# Editing a minibinder against a bacterial SH3 domain protein

A surface that mixes aromatic rings with acidic side chains poses a double problem: a binder must cover the rings while leaving the nearby charges either paired or in water. The target here, a variant SH3 domain-containing protein from Bacillales, has such a surface.

Target sequence: MKQYKVIHPHKSNYPDPIVLAKGDIVHYGEEDTEFPNWIFCESIKSKKRGWVPKQILSTPNEELIAKVKEDYAAYELNVTPGMIVLKEFELNEWSLVHTTEGEKGWVPNKVITPLKQ

Starting minibinder: QELTPEERRAVVRRVLPLAQGLAGNPGASREARTALRQSLTTHEFVAFNKLLPKAKREARRRAQQ

Folding the sequences together gives this model.
């Protein structure tokens, strides 16, 4: 994993976001206008809602129901400038990162920059 | 559980203005759009998602007049 430096603050407003397992069924909602390919869904099982990558969802049927293709958790990481994080991967202008203390969560790509190697 | 016809009409009555308002405000923040959707019951969420594309087409049509 490559090291990144936080250059802007990010704070999650979602204390109990959607968590999905492969095979879960969701109500498929609107695609985000700020960050394309993020779909606002509700888990049929848990009733929790959150932004889900379009890539892990089947095409919705006529009732706007879709199947989840991969495990996913919508936790966002709270970060402050100067923090060092490790990027696991990047999707749809967001990155899944780890802190040095082992916390894991999503941050917008715009709040991090690569550390010079 | 299915809604009665009266209950379905009440759901649509509540969410249609919300869909139209959101469609008419394309600059609304991600937080505002999320908060709106979080305020909905499951039945309202489903109805809202079905109504929003229609509301967006109507708003776009008005903007071109």
């Amino acid at each position: 994993m490559k090291q990144y430096k936080v250059i802007h603050p990010h704070k999650s407003n979602y204390p109990d976001p959607i968590v999905l397992a492969k095979g879960d069924i969701v109500h498929y909602g609107e695609e985000d206008t700020e960050f394309p390919n993020w779909i606002f869904c509700e888990s049929i099982k848990s009733k929790k809602r959150g932004w889900v990558p379009k890539q892990i969802l089947s095409t919705p049927n006529e009732e706007l129901i879709a199947k989840v293709k991969e495990d996913y958790a919508a936790y966002e990481l709270n970060v402050t400038p100067g923090m060092i994080v490790l990027k696991e991967f990047e999707l749809n202008e967001w990155s899944l990162v780890h802190t040095t203390e082992g916390e894991k969560g999503w941050v917008p790509n715009k709040v991090i920059t690569p550390l010079k190697q | 559980q299915e809604l009665t016809p009266e209950e379905r009409r009440a759901v649509v009555r509540r969410v249609l203005p919300l869909a139209q308002g959101l469609a008419g405000n394309p600059g609304a923040s991600r937080e505002a759009r999320t908060a709106l959707r979080q305020s909905l019951t499951t039945h309202e969420f489903v109805a809202f998602n079905k109504l929003l594309p229609k509301a967006k087409r109507e708003a776009r049509r008005r903007a071109q007049q």

None of these binders has been made or assayed; all structures and binding effects are predictions.

The 65-residue binder meets the target through its second and third helices and the loop between them. Each variant is built on the best design so far, called the baseline, and compared with it.

Variant 1. With Arg30Gly/Arg33Tyr/Lys50Glu installed, the binder is predicted to be far inferior. In the baseline, binder Arg30 lies against target Trp51 and pairs with target Asp32 and Glu76, while binder Lys50 pairs with target Glu63. The variant has no reliable pose. Removing one positive charge and reversing another probably suits this acidic surface poorly.

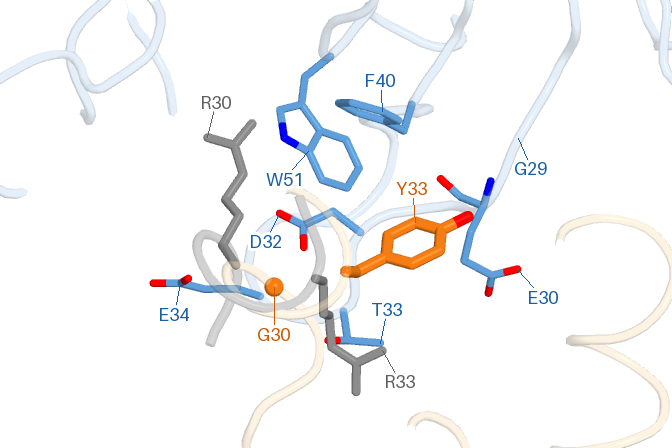
Arg30Gly/Arg33Tyr overlaid on the baseline pose, with old side chains gray, new ones orange, and target residues, including Asp32, Thr33 and Trp51, blue. Each close-up shows one of several predicted models, with close polar atoms joined by dashes; the description keeps to bonds found in a majority of the models.

Variant 2. Put simply, Leu40Lys/Thr42Val/Lys56Ser is expected to make the binder stick much less tightly. Binder Thr42 normally hydrogen-bonds to target Glu42, and binder Lys56 forms a salt bridge with target Glu30. Valine lacks the hydroxyl and serine lacks the charge, which may be why no convincing complex emerges.

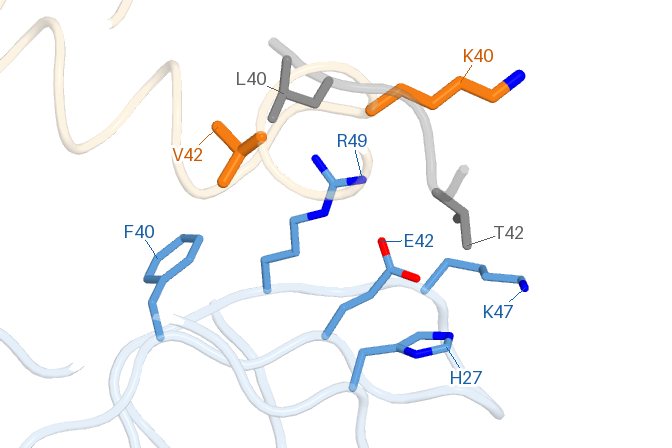
Thr42Val/Leu40Lys overlaid on the baseline pose, near target Glu42 and Arg49.

Variant 3. On the matter of Asn49Trp, predicted binding suffers badly. Binder Asn49, in helix 3, only grazes target Tyr28, Gly29, Glu30 and Leu64. This edit alone leaves the pose uncertain, suggesting that a bulky indole does not fit against that target strand.

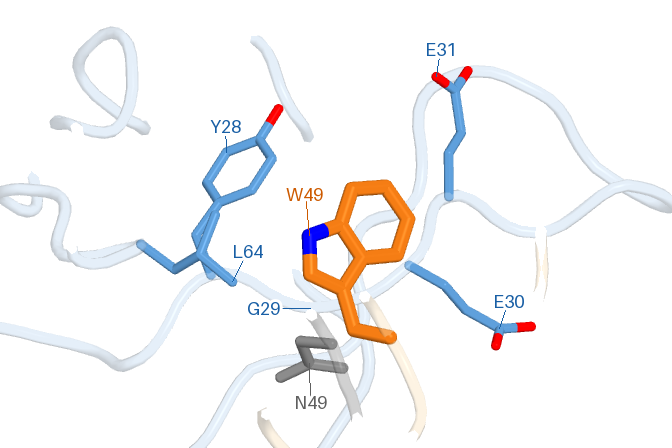
Asn49Trp beside target Tyr28, Gly29, Glu30 and Leu64.

Variant 4. Glu31Leu/Arg33Met/Gln38Met/Leu40Asn renders the binder far less potent in the prediction. Binder Glu31 and Arg33 are peripheral, but Gln38 rests on target Phe40 and, like binder Leu40, makes a backbone hydrogen bond with target Arg49. The variant cannot be placed reliably, so the contacts do not reveal which edit is responsible.

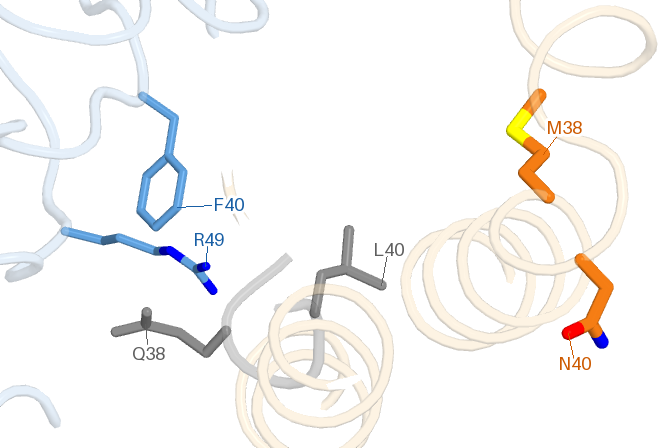
Gln38Met/Leu40Asn overlaid on the baseline pose, near target Phe40 and Arg49.

Variant 5. With Thr41Asp installed, the binder is predicted to be about equivalent, and the edit is not kept. This loop residue retains its bond to target Arg49, presumably because the bond uses the binder's backbone. Elsewhere, binder Thr34 and Gln38 lose hydrogen bonds at no evident cost.

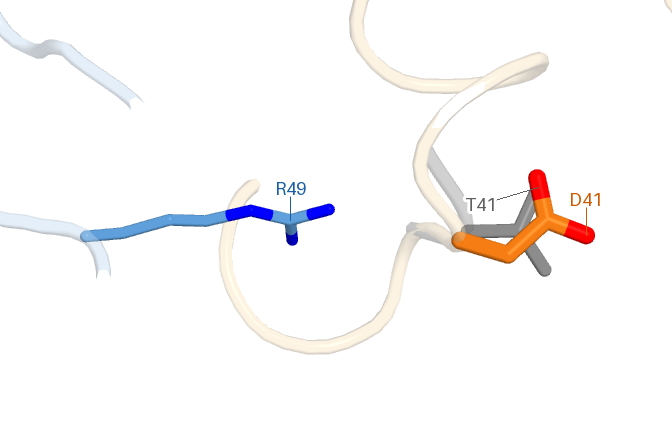
Thr41Asp beside target Arg49.

Variant 6. Put simply, Glu31Arg/Arg33Tyr/Lys50Arg/Lys56Ile loosens the binder's predicted grip. The new Tyr33 gains packing and a hydrogen bond at target Glu30. However, binder positions 50 and 56 lose their salt bridges, and binder Arg30 slips off target Trp51 while pairing with target Glu34. The losses seem to outweigh the gains.

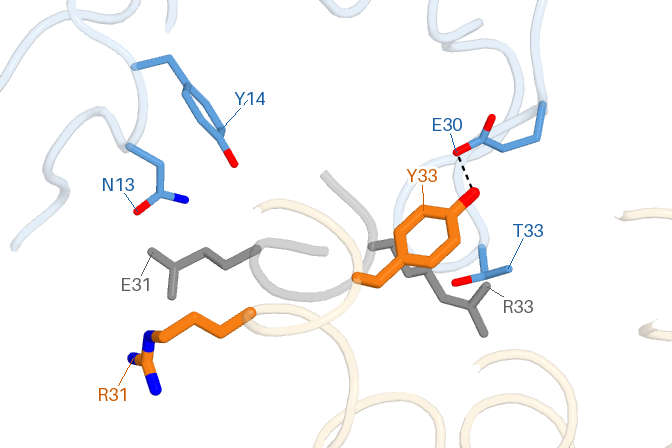
Arg33Tyr/Glu31Arg near target Asn13, Glu30 and Thr33.

Variant 7. As for Glu31Ala/Leu40Lys/Leu52Val/Lys56Gln, computed binding suffers. Binder Lys40 preserves the backbone bond to target Arg49, but the shorter Val52 and neutral Gln56 both let go of target Glu30. Weaker anchoring of helix 3 is a plausible cause.

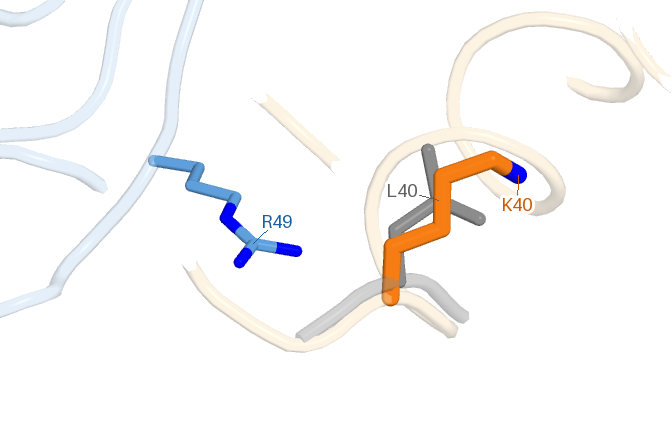
Leu40Lys beside target Arg49.

Variant 8. Leu40Ala/Phe45Ile/Lys50Ala/Lys56Met is predicted to render the binder much less potent. In the baseline, binder Phe45 nestles among target His27, Phe40, Cys41, Glu42 and Arg49. Branched isoleucine probably cannot replace that flat ring, though the lysine salt bridges vanish too, and no dependable pose remains to inspect.

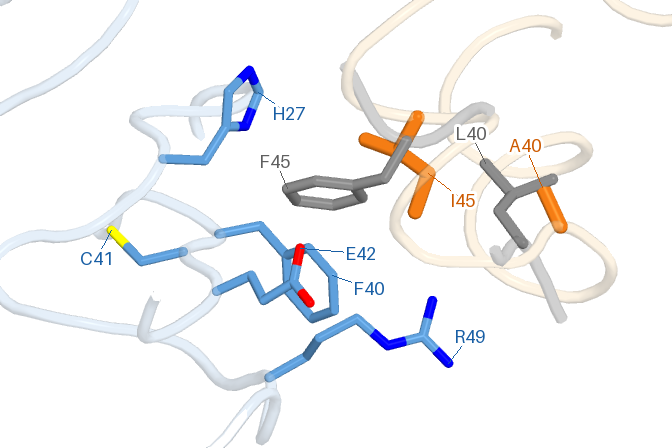
Phe45Ile/Leu40Ala near target His27, Phe40, Glu42 and Arg49.

Variant 9. With Arg30His/Asn49Glu/Leu52Phe/Lys56Ile installed, the binder is expected to prove far inferior. The edits remove the salt-bridging Arg30 and Lys56, enlarge a residue that touches target Glu30, and add an acid near that same glutamate. The pose is unresolved, but a poorer charge match is likely.

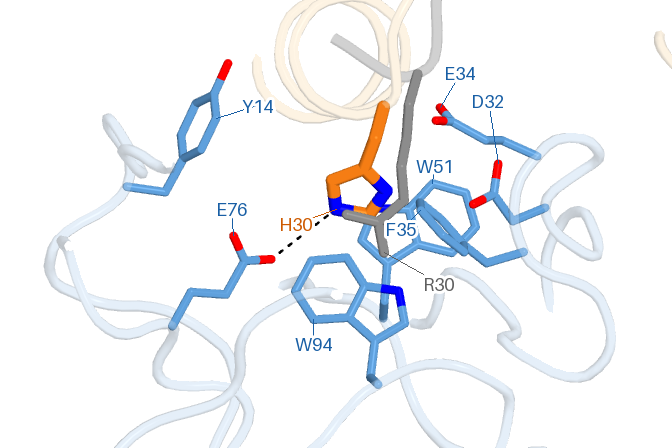
Arg30His among target Asp32, Trp51 and Glu76.

Variant 10. Put simply, Glu31Leu/Arg33Gln/Thr34Val/Arg37Ser leaves the modelled binder sticking about as before, so the baseline stands. Binder Val34 gives up threonine's hydrogen bonds but lies against target Tyr14, Phe40 and Trp51. Binder Ser37 loses target Glu30 yet keeps target Phe40 and the backbone bond to target Arg49. Nonpolar contact may offset the lost polar bonds.

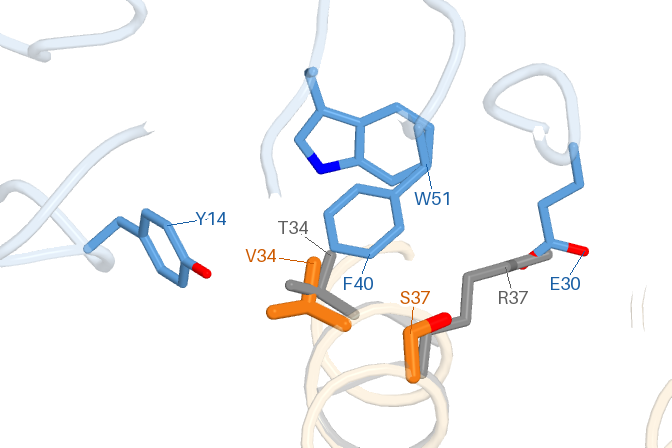
Thr34Val/Arg37Ser near target Tyr14, Phe40 and Trp51.

Variant 11. On the matter of Thr34Asp, predicted binding improves, and this becomes the baseline. Binder Asp34, in helix 2, keeps the hydrogen bond to target Tyr14 but loses the one to target Trp51, along with threonine's packing. A carboxylate may accept the tyrosine's hydrogen bond more strongly, although the contacts alone do not explain the gain.

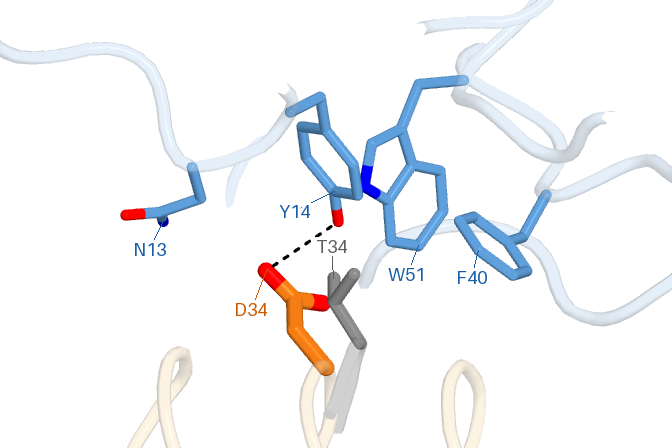
Thr34Asp near target Tyr14, Phe40 and Trp51.

Variant 12. Leu22Pro/Arg37Glu/Asn49Phe/Lys50Glu sharply lowers the binder's predicted potency. In this baseline, binder Arg37 and Lys50 pair with target Glu30 and Glu63, so both charge reversals invite repulsion. Proline may also distort helix 1, and phenylalanine may crowd target Gly29. Without a trustworthy pose, these remain possibilities.

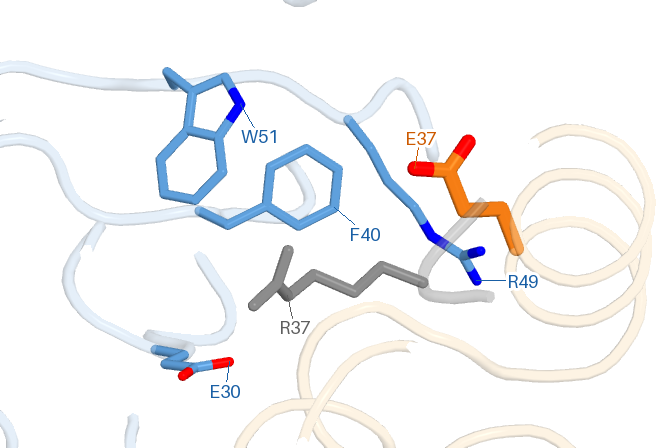
Arg37Glu overlaid on the baseline pose, near target Glu30, Phe40 and Trp51.

Variant 13. With Arg30Lys/Arg33Asn/Asp34Ser/Thr41Trp installed, the binder is computed to be far inferior. The edits alter the binder's partners for target Glu34 (position 30), Tyr14 (position 34) and Arg49 (position 41), and no clear binding mode survives. Keeping a positive charge at position 30 is evidently not enough in this combination.

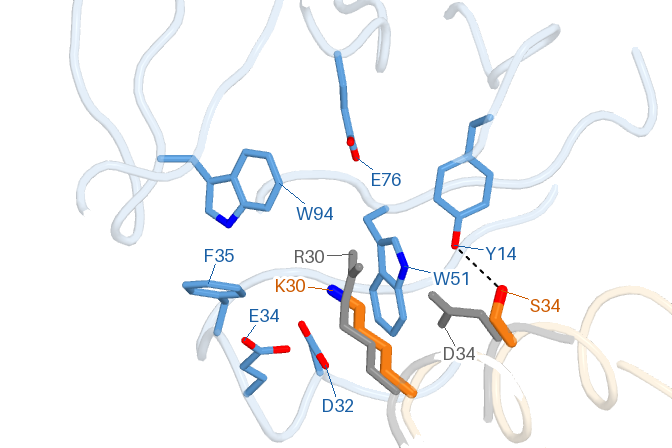
Arg30Lys/Asp34Ser near target Tyr14, Glu34 and Trp51.

Variant 14. Put simply, Asp34Thr/Arg37Tyr/Leu40Phe is predicted to make the binder stick much more tightly, and all three edits enter the baseline. Binder Tyr37 lies against target Glu30, Phe40 and Trp51 and hydrogen-bonds to the glutamate, so its ring and hydroxyl seem well matched to this mixed patch. The restored Thr34 bonds to target Trp51 again, binder Phe40 keeps the backbone bond to target Arg49, and binder Arg30 regains target Glu76. No single edit can be credited.

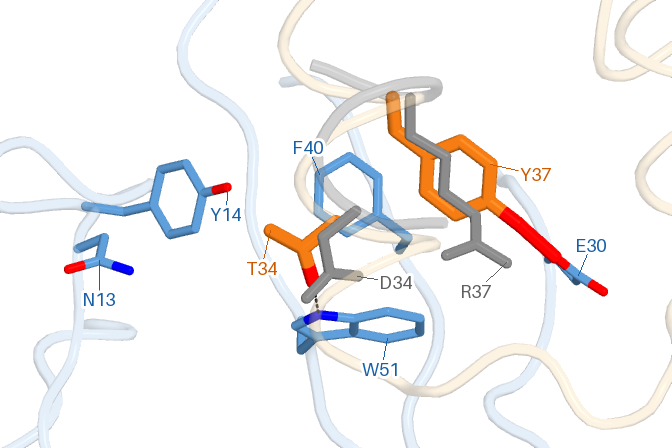
Arg37Tyr/Asp34Thr near target Tyr14, Glu30, Phe40 and Trp51.

Variant 15. As for Gly24Ala/Ser39Gln/Pro53Arg, predicted binding is essentially unaffected, and the edits are dropped. Binder Ala24 and Gln39 make no lasting contact, while Arg53 newly reaches target Leu64. That gain may be cancelled as binder Arg30 loses target Glu76 and binder Gln38 leaves target Phe40.

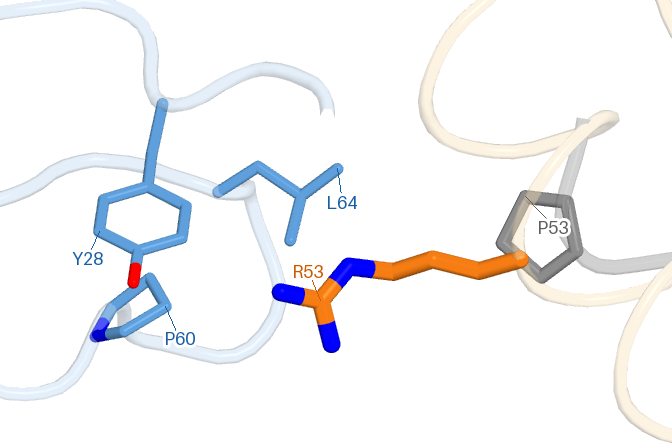
Pro53Arg near target Tyr28, Pro60 and Leu64.

Variant 16. Glu31Ile/Tyr37Trp/Phe45Gln/Leu52Asn renders the modelled binder far less potent. Binder Glu31 had hydrogen-bonded to target Asn13, which an isoleucine side chain cannot do. The other edits enlarge the ring at position 37 and turn two hydrophobic contacts polar. Disrupted central packing is a reasonable guess, though the pose is undetermined.

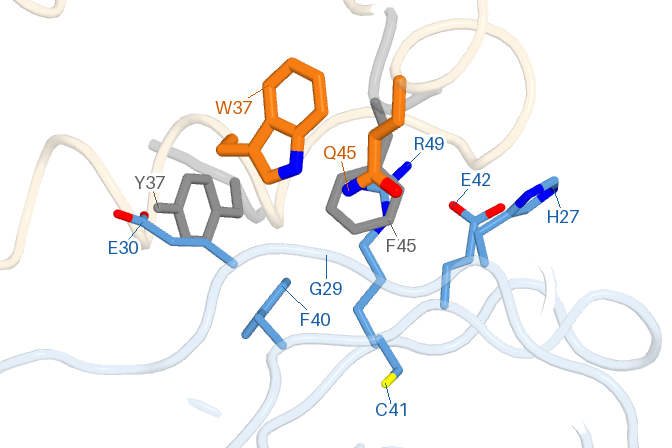
Phe45Gln/Tyr37Trp overlaid on the baseline pose, near target His27, Glu30 and Phe40.

Variant 17. With Arg8Lys/Gly24Ala/Leu52Met/Pro53Arg installed, the binder is predicted to be superior and becomes the baseline. Binder Met52 touches target Glu30 as leucine did, and binder Arg53 gains target Leu64, although binder Arg33 and Tyr37 lose polar bonds to that glutamate. Binder Lys8 and Ala24 make no stable contact. Replacing glycine and proline may steady the helices, but variant 15 shares those edits without benefiting, so the source of the gain is unclear.

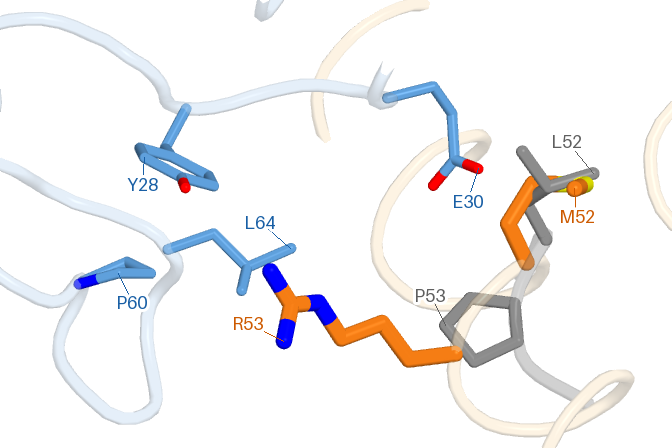
Leu52Met/Pro53Arg near target Glu30 and Leu64.

Variant 18. Put simply, Phe45Asn/Val46Tyr/Asn49Phe/Arg53Leu is expected to make the binder stick far less tightly. Binder Asn45 only skims the patch that phenylalanine covered, and Leu53 loses target Leu64. Binder Tyr46 adds contact with target Glu63, and binder Phe49 with target Glu30 and Phe40. These new rings apparently cannot make up for the losses, and may carry costs of their own.

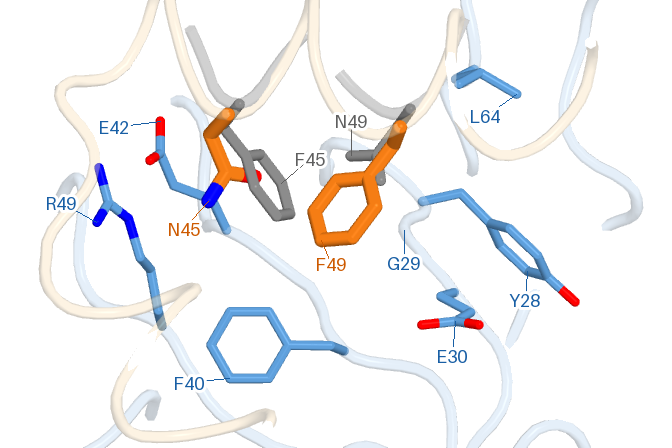
Phe45Asn/Asn49Phe near target Gly29, Glu30, Phe40 and Glu42.

Variant 19. On the matter of Tyr37Val/Thr41Ile/Asn49Gln, predicted binding suffers greatly. Valine lacks the ring that binder Tyr37 spreads over target Phe40 and Trp51, and it favors helices less. The other edits add bulk near target Arg49 and Gly29. No credible pose results, and since variant 10 tolerates serine at position 37, smaller size there may not be the whole explanation.

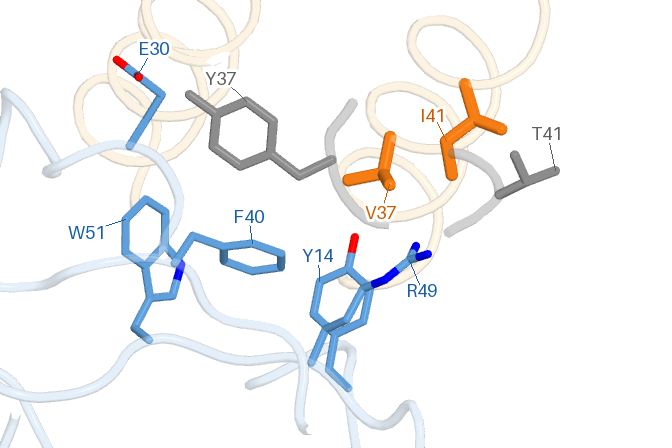
Tyr37Val/Thr41Ile overlaid on the baseline pose, near target Phe40, Arg49 and Trp51.

The best design is variant 17, which carries Arg8Lys/Gly24Ala/Arg37Tyr/Leu40Phe/Leu52Met/Pro53Arg relative to the start. It is predicted to bind far better than the starting design, through a confidently modelled interface.

Final sequence: QELTPEEKRAVVRRVLPLAQGLAANPGASREARTALYQSFTTHEFVAFNKLMRKAKREARRRAQQ

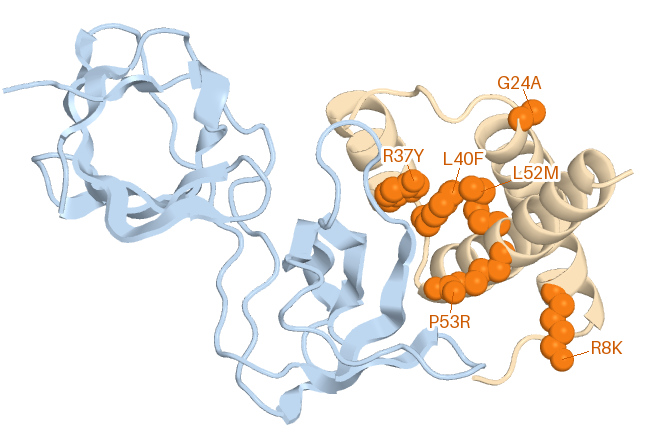
The final complex, with the target pale blue, the binder pale orange, and side chains that differ from the start as orange spheres.

The predictions favor a binder with an aromatic center flanked by positive charges. At the center, binder Tyr37 covers target Glu30, Phe40 and Trp51, while binder Phe45 covers target His27, Phe40, Cys41 and Glu42. On the flanks, binder Arg30 lies against target Trp51 and pairs with target Asp32 and Glu76, and binder Lys50 and Lys56 meet target Glu63 and Glu30. Long side chains at binder positions 52 and 53 reach target Glu30 and Leu64.

The smaller contacts call for a hydroxyl at binder position 42, facing target Glu42, and a backbone around positions 37 to 40 that can bond to target Arg49. Binder position 34 accommodates compact residues: threonine, aspartate or, in one combination, valine.

The predictions disfavor enlarging binder Asn49, removing the ring of Phe45, and stripping or reversing several positive charges that face the target's acids. Most of these preferences come from combined edits, so they are stronger as an overall pattern than as rules for any one residue.